The target is the Death on curing protein from Selenomonadaceae, or possibly one domain of it: MNVEYSVQLLLTDILQFHSDLEGSEIPVGEGVRDIALLEAAVNAPFQTFGGEDLFPELHEKAARLCYGIANNHAFIDGNKRTAVHAMEMFLLLNEKTLECTDDELENIILGVAEGSISYEKMACWIKEHI

The starting binder is a nanobody, numbered sequentially rather than by an antibody scheme: QVQLVETGGGLVQPGGSLRLSCAASGFTFGYYEFGWARQVPGKGLEWVSYIDLFGDTLYQDSVKGRFTISRDNAKSTVYLQMNSLKPEDTAVYYCATWPVSGSGPYGDPSWGQGTQVTVSS

A model of the two together, with the target as the first chain:
């Protein structure tokens, strides 16, 4: 049975994930370029229109979150790594674990950021690995 | 205050094309998402297309491959390019918008007044 309701990450969660990367072994640069774009990325997975969820399935929501953070340039640095971590934590919060190698994960996020992997392909890939 | 004005509707033959425009004012355009919905007389409102802040788009299955939503932030305008029009596309088309930060219980969008599209021989 598919769960109809997904638990949402908060804007403050995403900011904390990025902050943690600033202190990691391979740190990212500090700074938020545009907080409103980050807030948009956090909220987009749960958008409705005409009474319907635009992203009804968990894998669609996870893809939307990751794609938005990776591509909106809301942080000065670290958008890809923050996007991957946010996606993983979102899935975990909703009782799913992404099952892939580190290389597979790196390849998918690079493709998303470069535009060679569409949103639809990203969503399908997540579905196959949870 | 949010204002949306649709233009570009009209009468067109099957297989034809129209481009709808939605001129937006009264808010910071770049912080709003947009959509198009349509209403056939006597039927409910049907969403047609959606575009987010990042330029990513969604389409209802009945219009995929035929319709294209786009936005021009410099002109504060959203477009719907409609190709290969069919009689079942006949409807009043409405532009809709909502702020990125105004997503309370996923509240109602702000709507334009609509523009009539009629596809008929």
């Amino acid at each position: 049975m598919n769960v109809e309701y997904s638990v949402q990450l908060l804007l403050t969660d995403i900011l904390q994930f990025h902050s943690d990367l600033e202190g990691s072994e391979i740190p990212v640069g500090e700074g938020v370029r545009d907080i409103a774009l980050l807030e948009a990325a956090v909220n987009a997975p749960f958008q409705t229109f005409g009474g319907e969820d635009l992203f009804p399935e968990l894998h669609e929501k996870a893809a939307r979150l990751c794609y938005g953070i990776a591509n909106n340039h809301a942080f000065i640095d670290g958008n890809k790594r923050t996007a991957v971590h946010a996606m993983e934590m979102f899935l975990l919060l909703n009782e799913k674990t992404l099952e892939c190698t580190d290389d597979e994960l790196e390849n998918i996020i690079l493709g998303v950021a470069e535009g060679s992997i569409s949103y639809e392909k990203m969503a399908c890939w997540i579905k196959e690995h949870i | 205050q949010v204002q949306l004005v649709e233009t570009g509707g009209g009468l067109v033959q099957p297989g034809g094309s129209l481009r709808l425009s939605c001129a937006a004012s009264g808010f910071t355009f770049g912080y709003y998402e947009f959509g198009w919905a349509r209403q056939v007389p006597g039927k409910g409102l049907e969403w047609v297309s959606y575009i987010d802040l990042f330029g990513d788009t969604l389409y209802q299955d009945s219009v995929k491959g035929r319709f294209t939503i786009s936005r021009d932030n410099a002109k504060s305008t959203v477009y719907l390019q409609m190709n290969s029009l069919k009689p079942e596309d006949t409807a009043v088309y409405y532009c809709a918008t909502w702020p990125v930060s105004g997503s309370g219980p996923y509240g109602d969008p702000s709507w334009g007044q609509g523009t009539q599209v009629t596809v008929s021989s």

The site spans several target helices and a loop bearing Q47, F49, L54 and F55. The binder's W47, A96, W98 and W111 gather around target F49, while its D52 forms a salt bridge with target R64. Every structure and binding change here is a computer prediction, not a measurement. Each round modifies the reference, the best design so far.

Does predicted binding go down after Y to L at position 31 and E to R at position 33? Yes, it does, and the starting design stays the reference. In CDR1, Y31 hydrogen-bonds to target D34 and E33 grazes target Q47. Leucine cannot make that bond, and arginine reverses a charge. Either could matter, but the variant has no reliable pose to inspect.

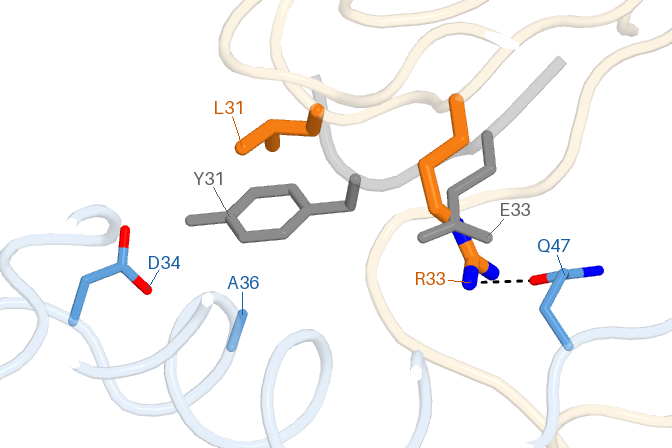
Y to L at position 31 and E to R at position 33 are shown near target D34, A36 and Q47, with old side chains gray, new ones orange and target residues blue. Here and below, any dashes link polar atoms that lie close in one sampled model; the text follows the consensus of the predictions, so the two can differ.

What do Y to R at position 31 and F to H at position 54 do to predicted affinity? They raise it greatly, and this variant becomes the reference. R31 turns the hydrogen bond with target D34 into a salt bridge. In CDR2, where F54 only rests against target N72, H54 hydrogen-bonds to it and lies against target N71. Both replacements seem better matched to their polar neighbours, though their contributions cannot be separated.

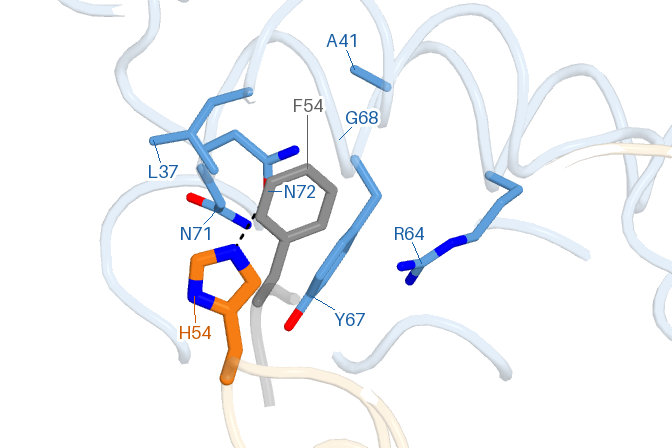
F to H at position 54 is shown among target residues including Y67, N71 and N72.

Do D to I at position 56 and V to L at position 100 hurt binding? No, predicted binding is essentially unchanged, so neither is kept. In CDR2, I56 gives up aspartate's hydrogen bond to target Y67 but lies against target R64, Y67 and Y119. In CDR3, L100 meets target L37 and A40, as valine does. Other contacts come and go, so gains and losses may cancel.

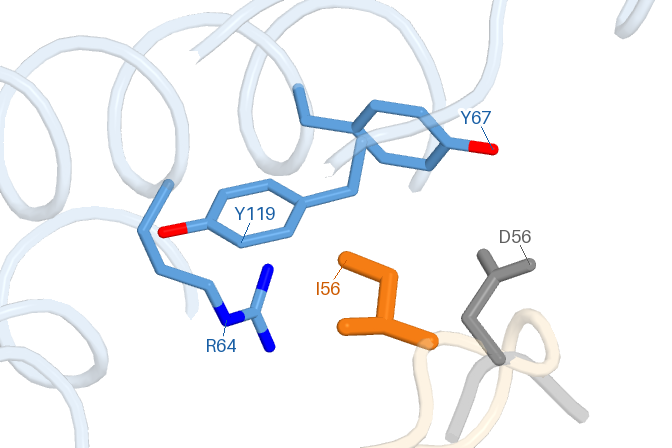
D to I at position 56 is shown with target R64, Y67 and Y119.

If we introduce L to M at position 53 and Y to F at position 106, what happens to binding? It is predicted to increase, and both replacements join the reference. In CDR2, L53 only brushes target L37, whereas M53 settles against it, perhaps because methionine is longer and more flexible. Position 106 in CDR3 has no lasting target contact either way, but the backbone of neighbouring P105 gains a hydrogen bond to target T48, so an indirect contribution is possible.

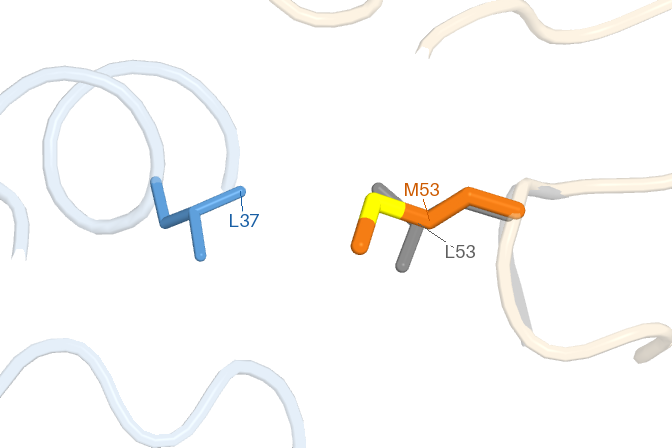
L to M at position 53 is shown beside target L37.

Is the combination of R to W at position 31 and Y to T at position 50 enhancing, neutral or detrimental? It is strongly detrimental to predicted affinity, and the reference stands. R31 pairs with target D34 and touches target L37, while Y50 in CDR2 leans on target L54. The variant cannot be placed with confidence, but losing the positive charge and shrinking the tyrosine are both plausible costs.

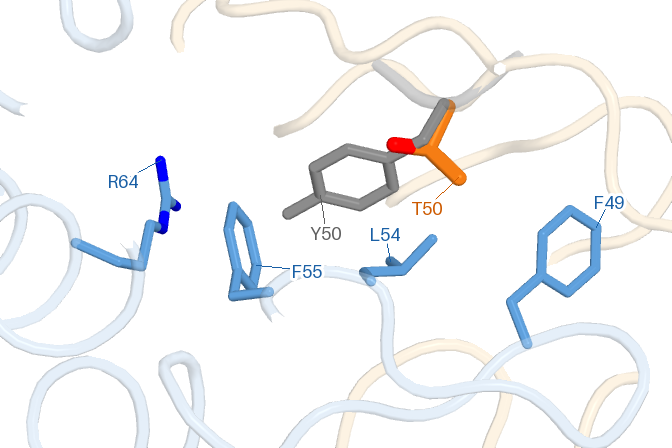
Y to T at position 50 is shown with target F49, L54, F55 and R64, with the variant laid onto the earlier pose.

Are L to I at position 58 and P to I at position 105 predicted to strengthen or weaken binding? They are predicted to weaken it, and are dropped. In CDR2, I58 keeps leucine's contacts with target L54 and F55 and adds target Y119. In CDR3, I105 loses proline's contact with target F46 and its backbone hydrogen bond to target T48. That looks the likelier cause, since proline's rigid ring may hold the loop in shape.

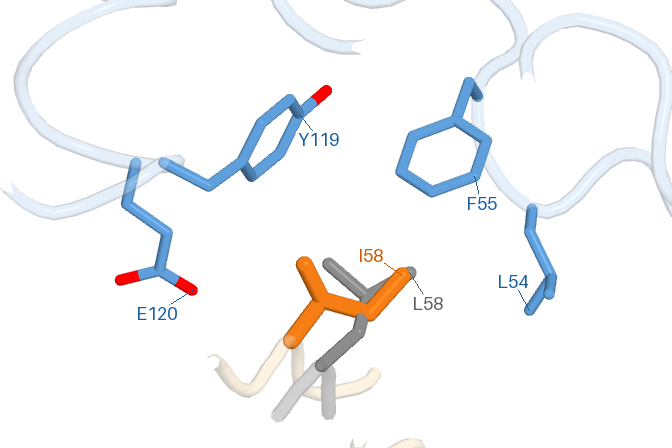
L to I at position 58 is shown with target L54, F55, Y119 and E120.

After T to H at position 57 and G to W at position 104, does binding go down? Yes, modelled binding falls, leaving the reference unchanged. Neither residue at CDR2 position 57 engages the target steadily. In CDR3, W104 reaches target N43 in place of glycine's backbone hydrogen bond to target Q47, and P105 lets go of target F46 and T48. The bulky ring probably displaces this stretch of loop.

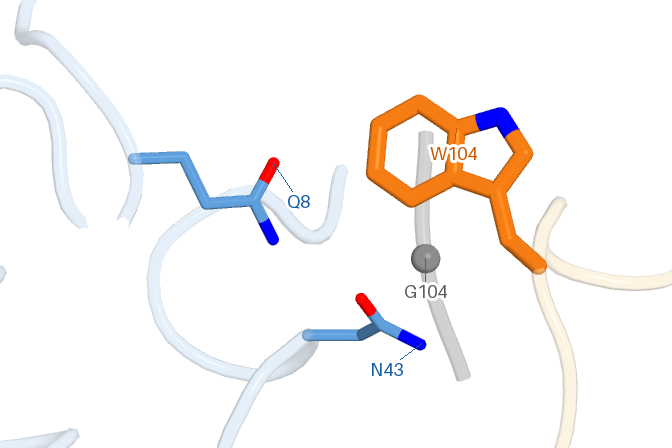
G to W at position 104 is shown with target Q8 and N43, with the old binder laid onto the new pose.

What do M to E at position 53 and P to Y at position 105 do to computed affinity? They reduce it sharply, and neither is kept. Charged E53 gives up methionine's hydrophobic contact with target L37 and only skims target R64 and N72. Y105 meets target N43 instead of F46 and T48, while G104 loses its bond to target Q47. Both parts of the interface appear to suffer.

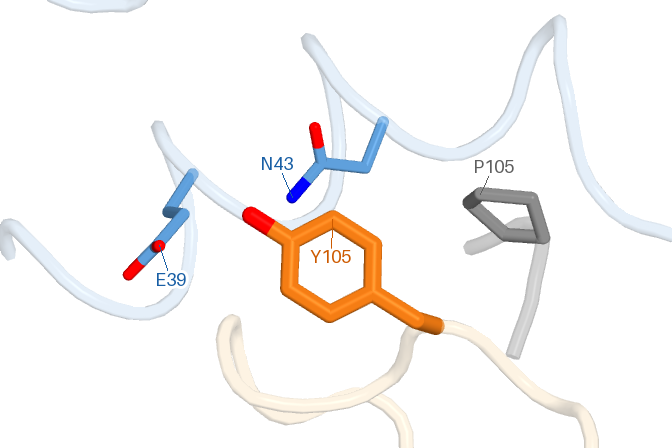
P to Y at position 105 is shown with target E39 and N43, with the old binder laid onto the new pose.

Do W to L at position 98 and V to W at position 100 hurt binding? Yes, they hurt predicted binding, so the reference holds. In CDR3, L98 still touches target Q47 and F49. W100 leaves target A40 for N43 and Q47, making a backbone hydrogen bond to the latter. New bonds also appear in CDR2, but G104 and P105 lose their hold on the target loop, which may outweigh those gains.

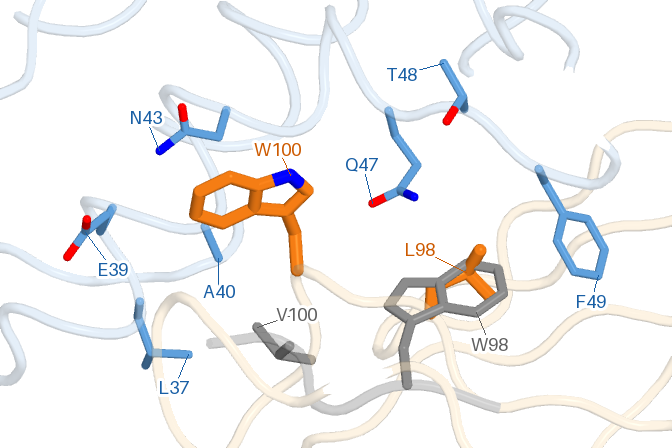
W to L at position 98 and V to W at position 100 are shown with target residues including A40, N43, Q47 and F49.

Suppose we introduce Y to R at position 50 and M to F at position 53: what happens to binding? It is predicted to decrease greatly, and both are discarded. Y50 and M53 rest on target L54 and L37, respectively. No dependable pose emerges for the variant, so we can only infer that a charge at 50 or a rigid ring at 53 suits these leucines poorly.

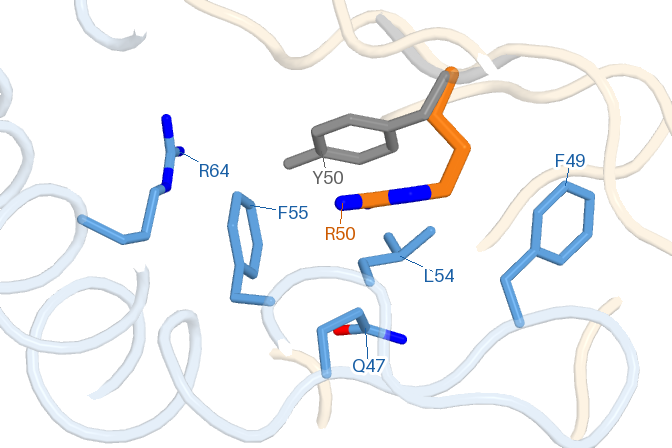
Y to R at position 50 is shown with target Q47, F49, L54, F55 and R64, with the variant laid onto the earlier pose.

Would you class Y to L at position 50 with D to G at position 56 as enhancing, neutral or detrimental? The pair is highly detrimental to modelled binding, and the reference remains. It removes the ring lying on target L54 and the side chain hydrogen-bonded to target Y67. Glycine might also loosen CDR2, but without a trustworthy pose the cause stays open.

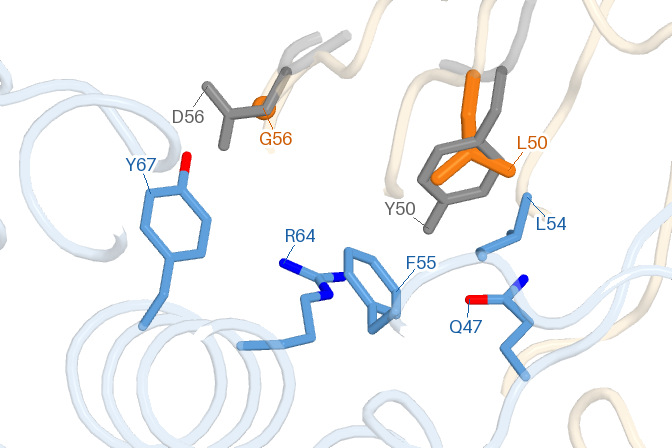
Y to L at position 50 and D to G at position 56 are shown with target residues including L54, R64 and Y67.

Are R to I at position 31 and Y to V at position 50 expected to strengthen or weaken binding? They are predicted to weaken it greatly, and are not kept. I31 loses arginine's salt bridge to target D34 and its contact with target L37, while V50 still meets target L54 and adds target F49. Despite some gains elsewhere, M53 leaves target L37 and the backbone bonds of G104 and P105 vanish. The lost charge pair is a plausible cause, but the smaller residue at 50 may also shift the binder.

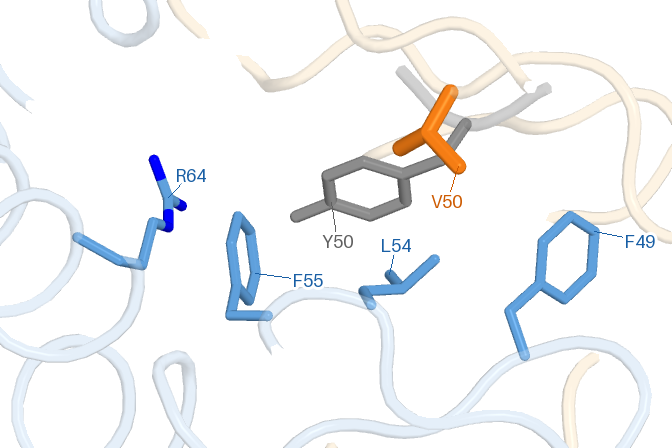
Y to V at position 50 is shown with target F49, L54, F55 and R64.

Does binding go down after G to S at position 35 and V to A at position 100? Yes, computed binding drops steeply, so the reference stays. G35 in CDR1 just reaches target F49, and V100 sits against target A40. The variant's placement is uncertain, but serine may crowd the space around that phenylalanine, and alanine offers less hydrophobic surface than valine.

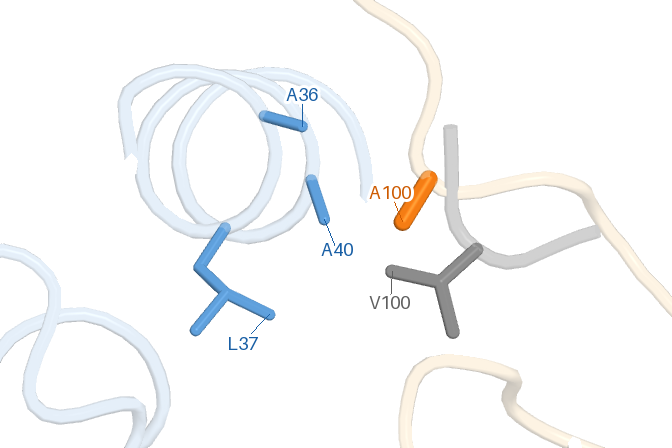
V to A at position 100 is shown with target A36, L37 and A40.

What do W to S at position 98 and P to Q at position 105 do to predicted affinity? They reduce it, and both are set aside. Where tryptophan covers target Q47 and F49, S98 merely grazes Q47. Q105 keeps only a faint touch on target T48, without proline's backbone bond or its contact with target F46. G104 also loses its bond, and new contacts elsewhere apparently cannot make up for the missing rings.

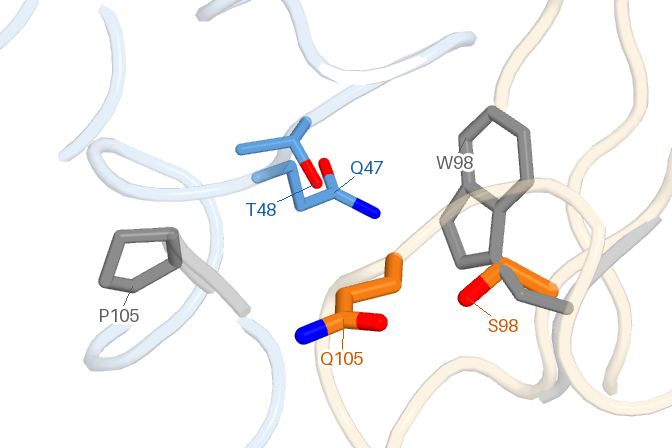
W to S at position 98 and P to Q at position 105 are shown with target Q47 and T48, with the old binder laid onto the new pose.

Do E to A at position 33 and V to I at position 100 hurt binding? Yes, in the prediction they do, and the reference is retained. A33 loses glutamate's marginal contact with target R64, possibly a useful charge attraction. I100 keeps target A40 and adds A36, yet binder L58, G104 and P105 lose contacts with target L54, Q47 and F46, respectively. Extra local contact need not improve the whole fit.

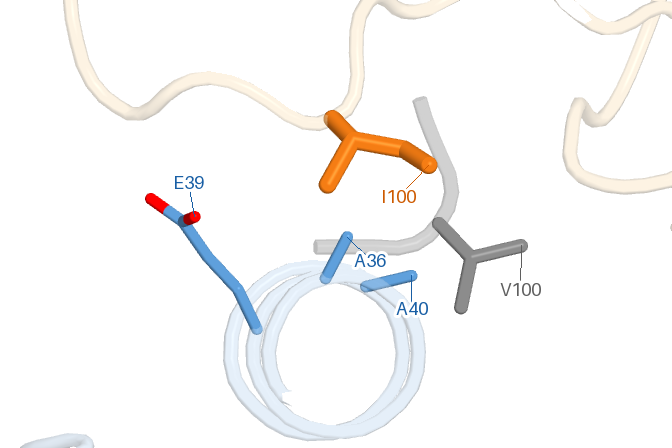
V to I at position 100 is shown with target A36, E39 and A40, with the old binder laid onto the new pose.

If we introduce G to S at position 35 and G to Y at position 104, what happens to binding? Predicted binding decreases greatly, and neither is carried forward. G35 lies close to target F49, and the backbone of G104 bonds to target Q47. Glycine fits tight spaces and unusual turns, so either site may resist a side chain, though the variant yields no reliable pose to confirm this.

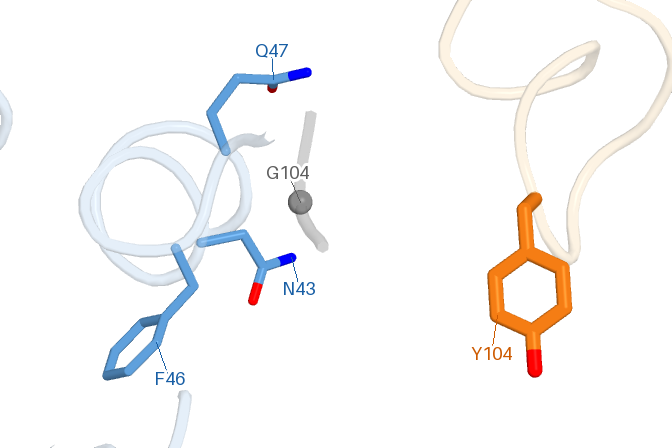
G to Y at position 104 is shown with target N43, F46 and Q47, with the variant laid onto the earlier pose.

Is the combination of D to I at position 56 and S to E at position 101 enhancing, neutral or detrimental? It enhances predicted affinity, and the variant becomes the reference. I56 again trades the hydrogen bond to target Y67 for packing across target R64, Y67 and Y119. In CDR3, E101 rests against target A36, where serine has no steady contact. Since I56 gave no net gain with a different partner on an earlier reference, it cannot take the credit alone.

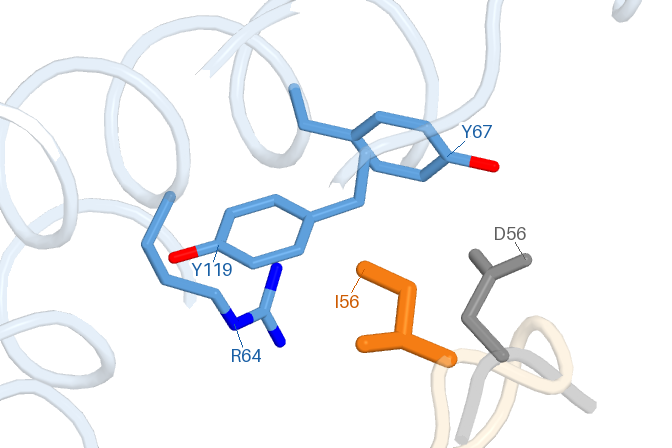
D to I at position 56 is shown beside target R64, Y67 and Y119.

The best design overall carries R31, M53, H54, I56, E101 and F106. Its interface is confidently modelled, and it is predicted to bind far better than the start.

Its sequence is: QVQLVETGGGLVQPGGSLRLSCAASGFTFGRYEFGWARQVPGKGLEWVSYIDMHGITLYQDSVKGRFTISRDNAKSTVYLQMNSLKPEDTAVYYCATWPVEGSGPFGDPSWGQGTQVTVSS

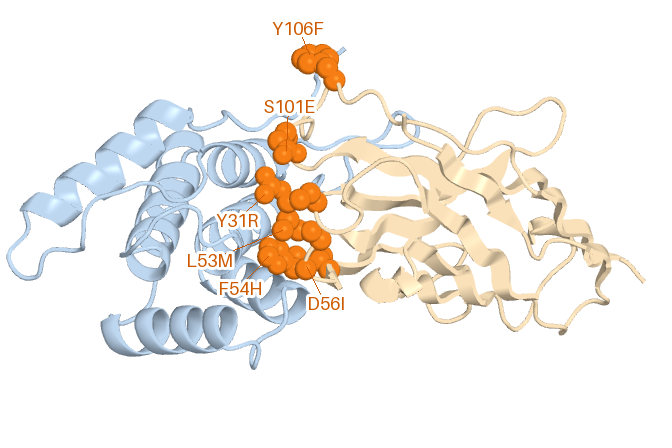
The whole final complex is shown with the target pale blue, the binder pale orange and the side chains that differ from the start as orange spheres.

Against this target, the predictions favor a largely aromatic core: binder W47, A96, W98 and W111 around target F49, with binder Y50 and L58 on the patch formed by target L54 and F55. Around it they favor matched polar groups, namely a positive residue at 31 for target D34, acids at 33 and 52 for salt bridges to target R64, and histidine at 54 for target N72. Hydrophobic side chains of moderate size suit the target helices, with methionine at 53 on target L37, isoleucine at 56 by target Y67 and Y119, and valine at 100 on target A40. Binder E101 adds contact with target A36, while binder G104 and P105 supply backbone bonds to target Q47 and T48.

The predictions disfavor replacing binder Y50, W98, G104 or P105, adding a side chain at 35, removing the charge at 31 or 33, and putting a charge at 53. Because the replacements come in pairs, these preferences remain inferences, firmest where several rounds point the same way.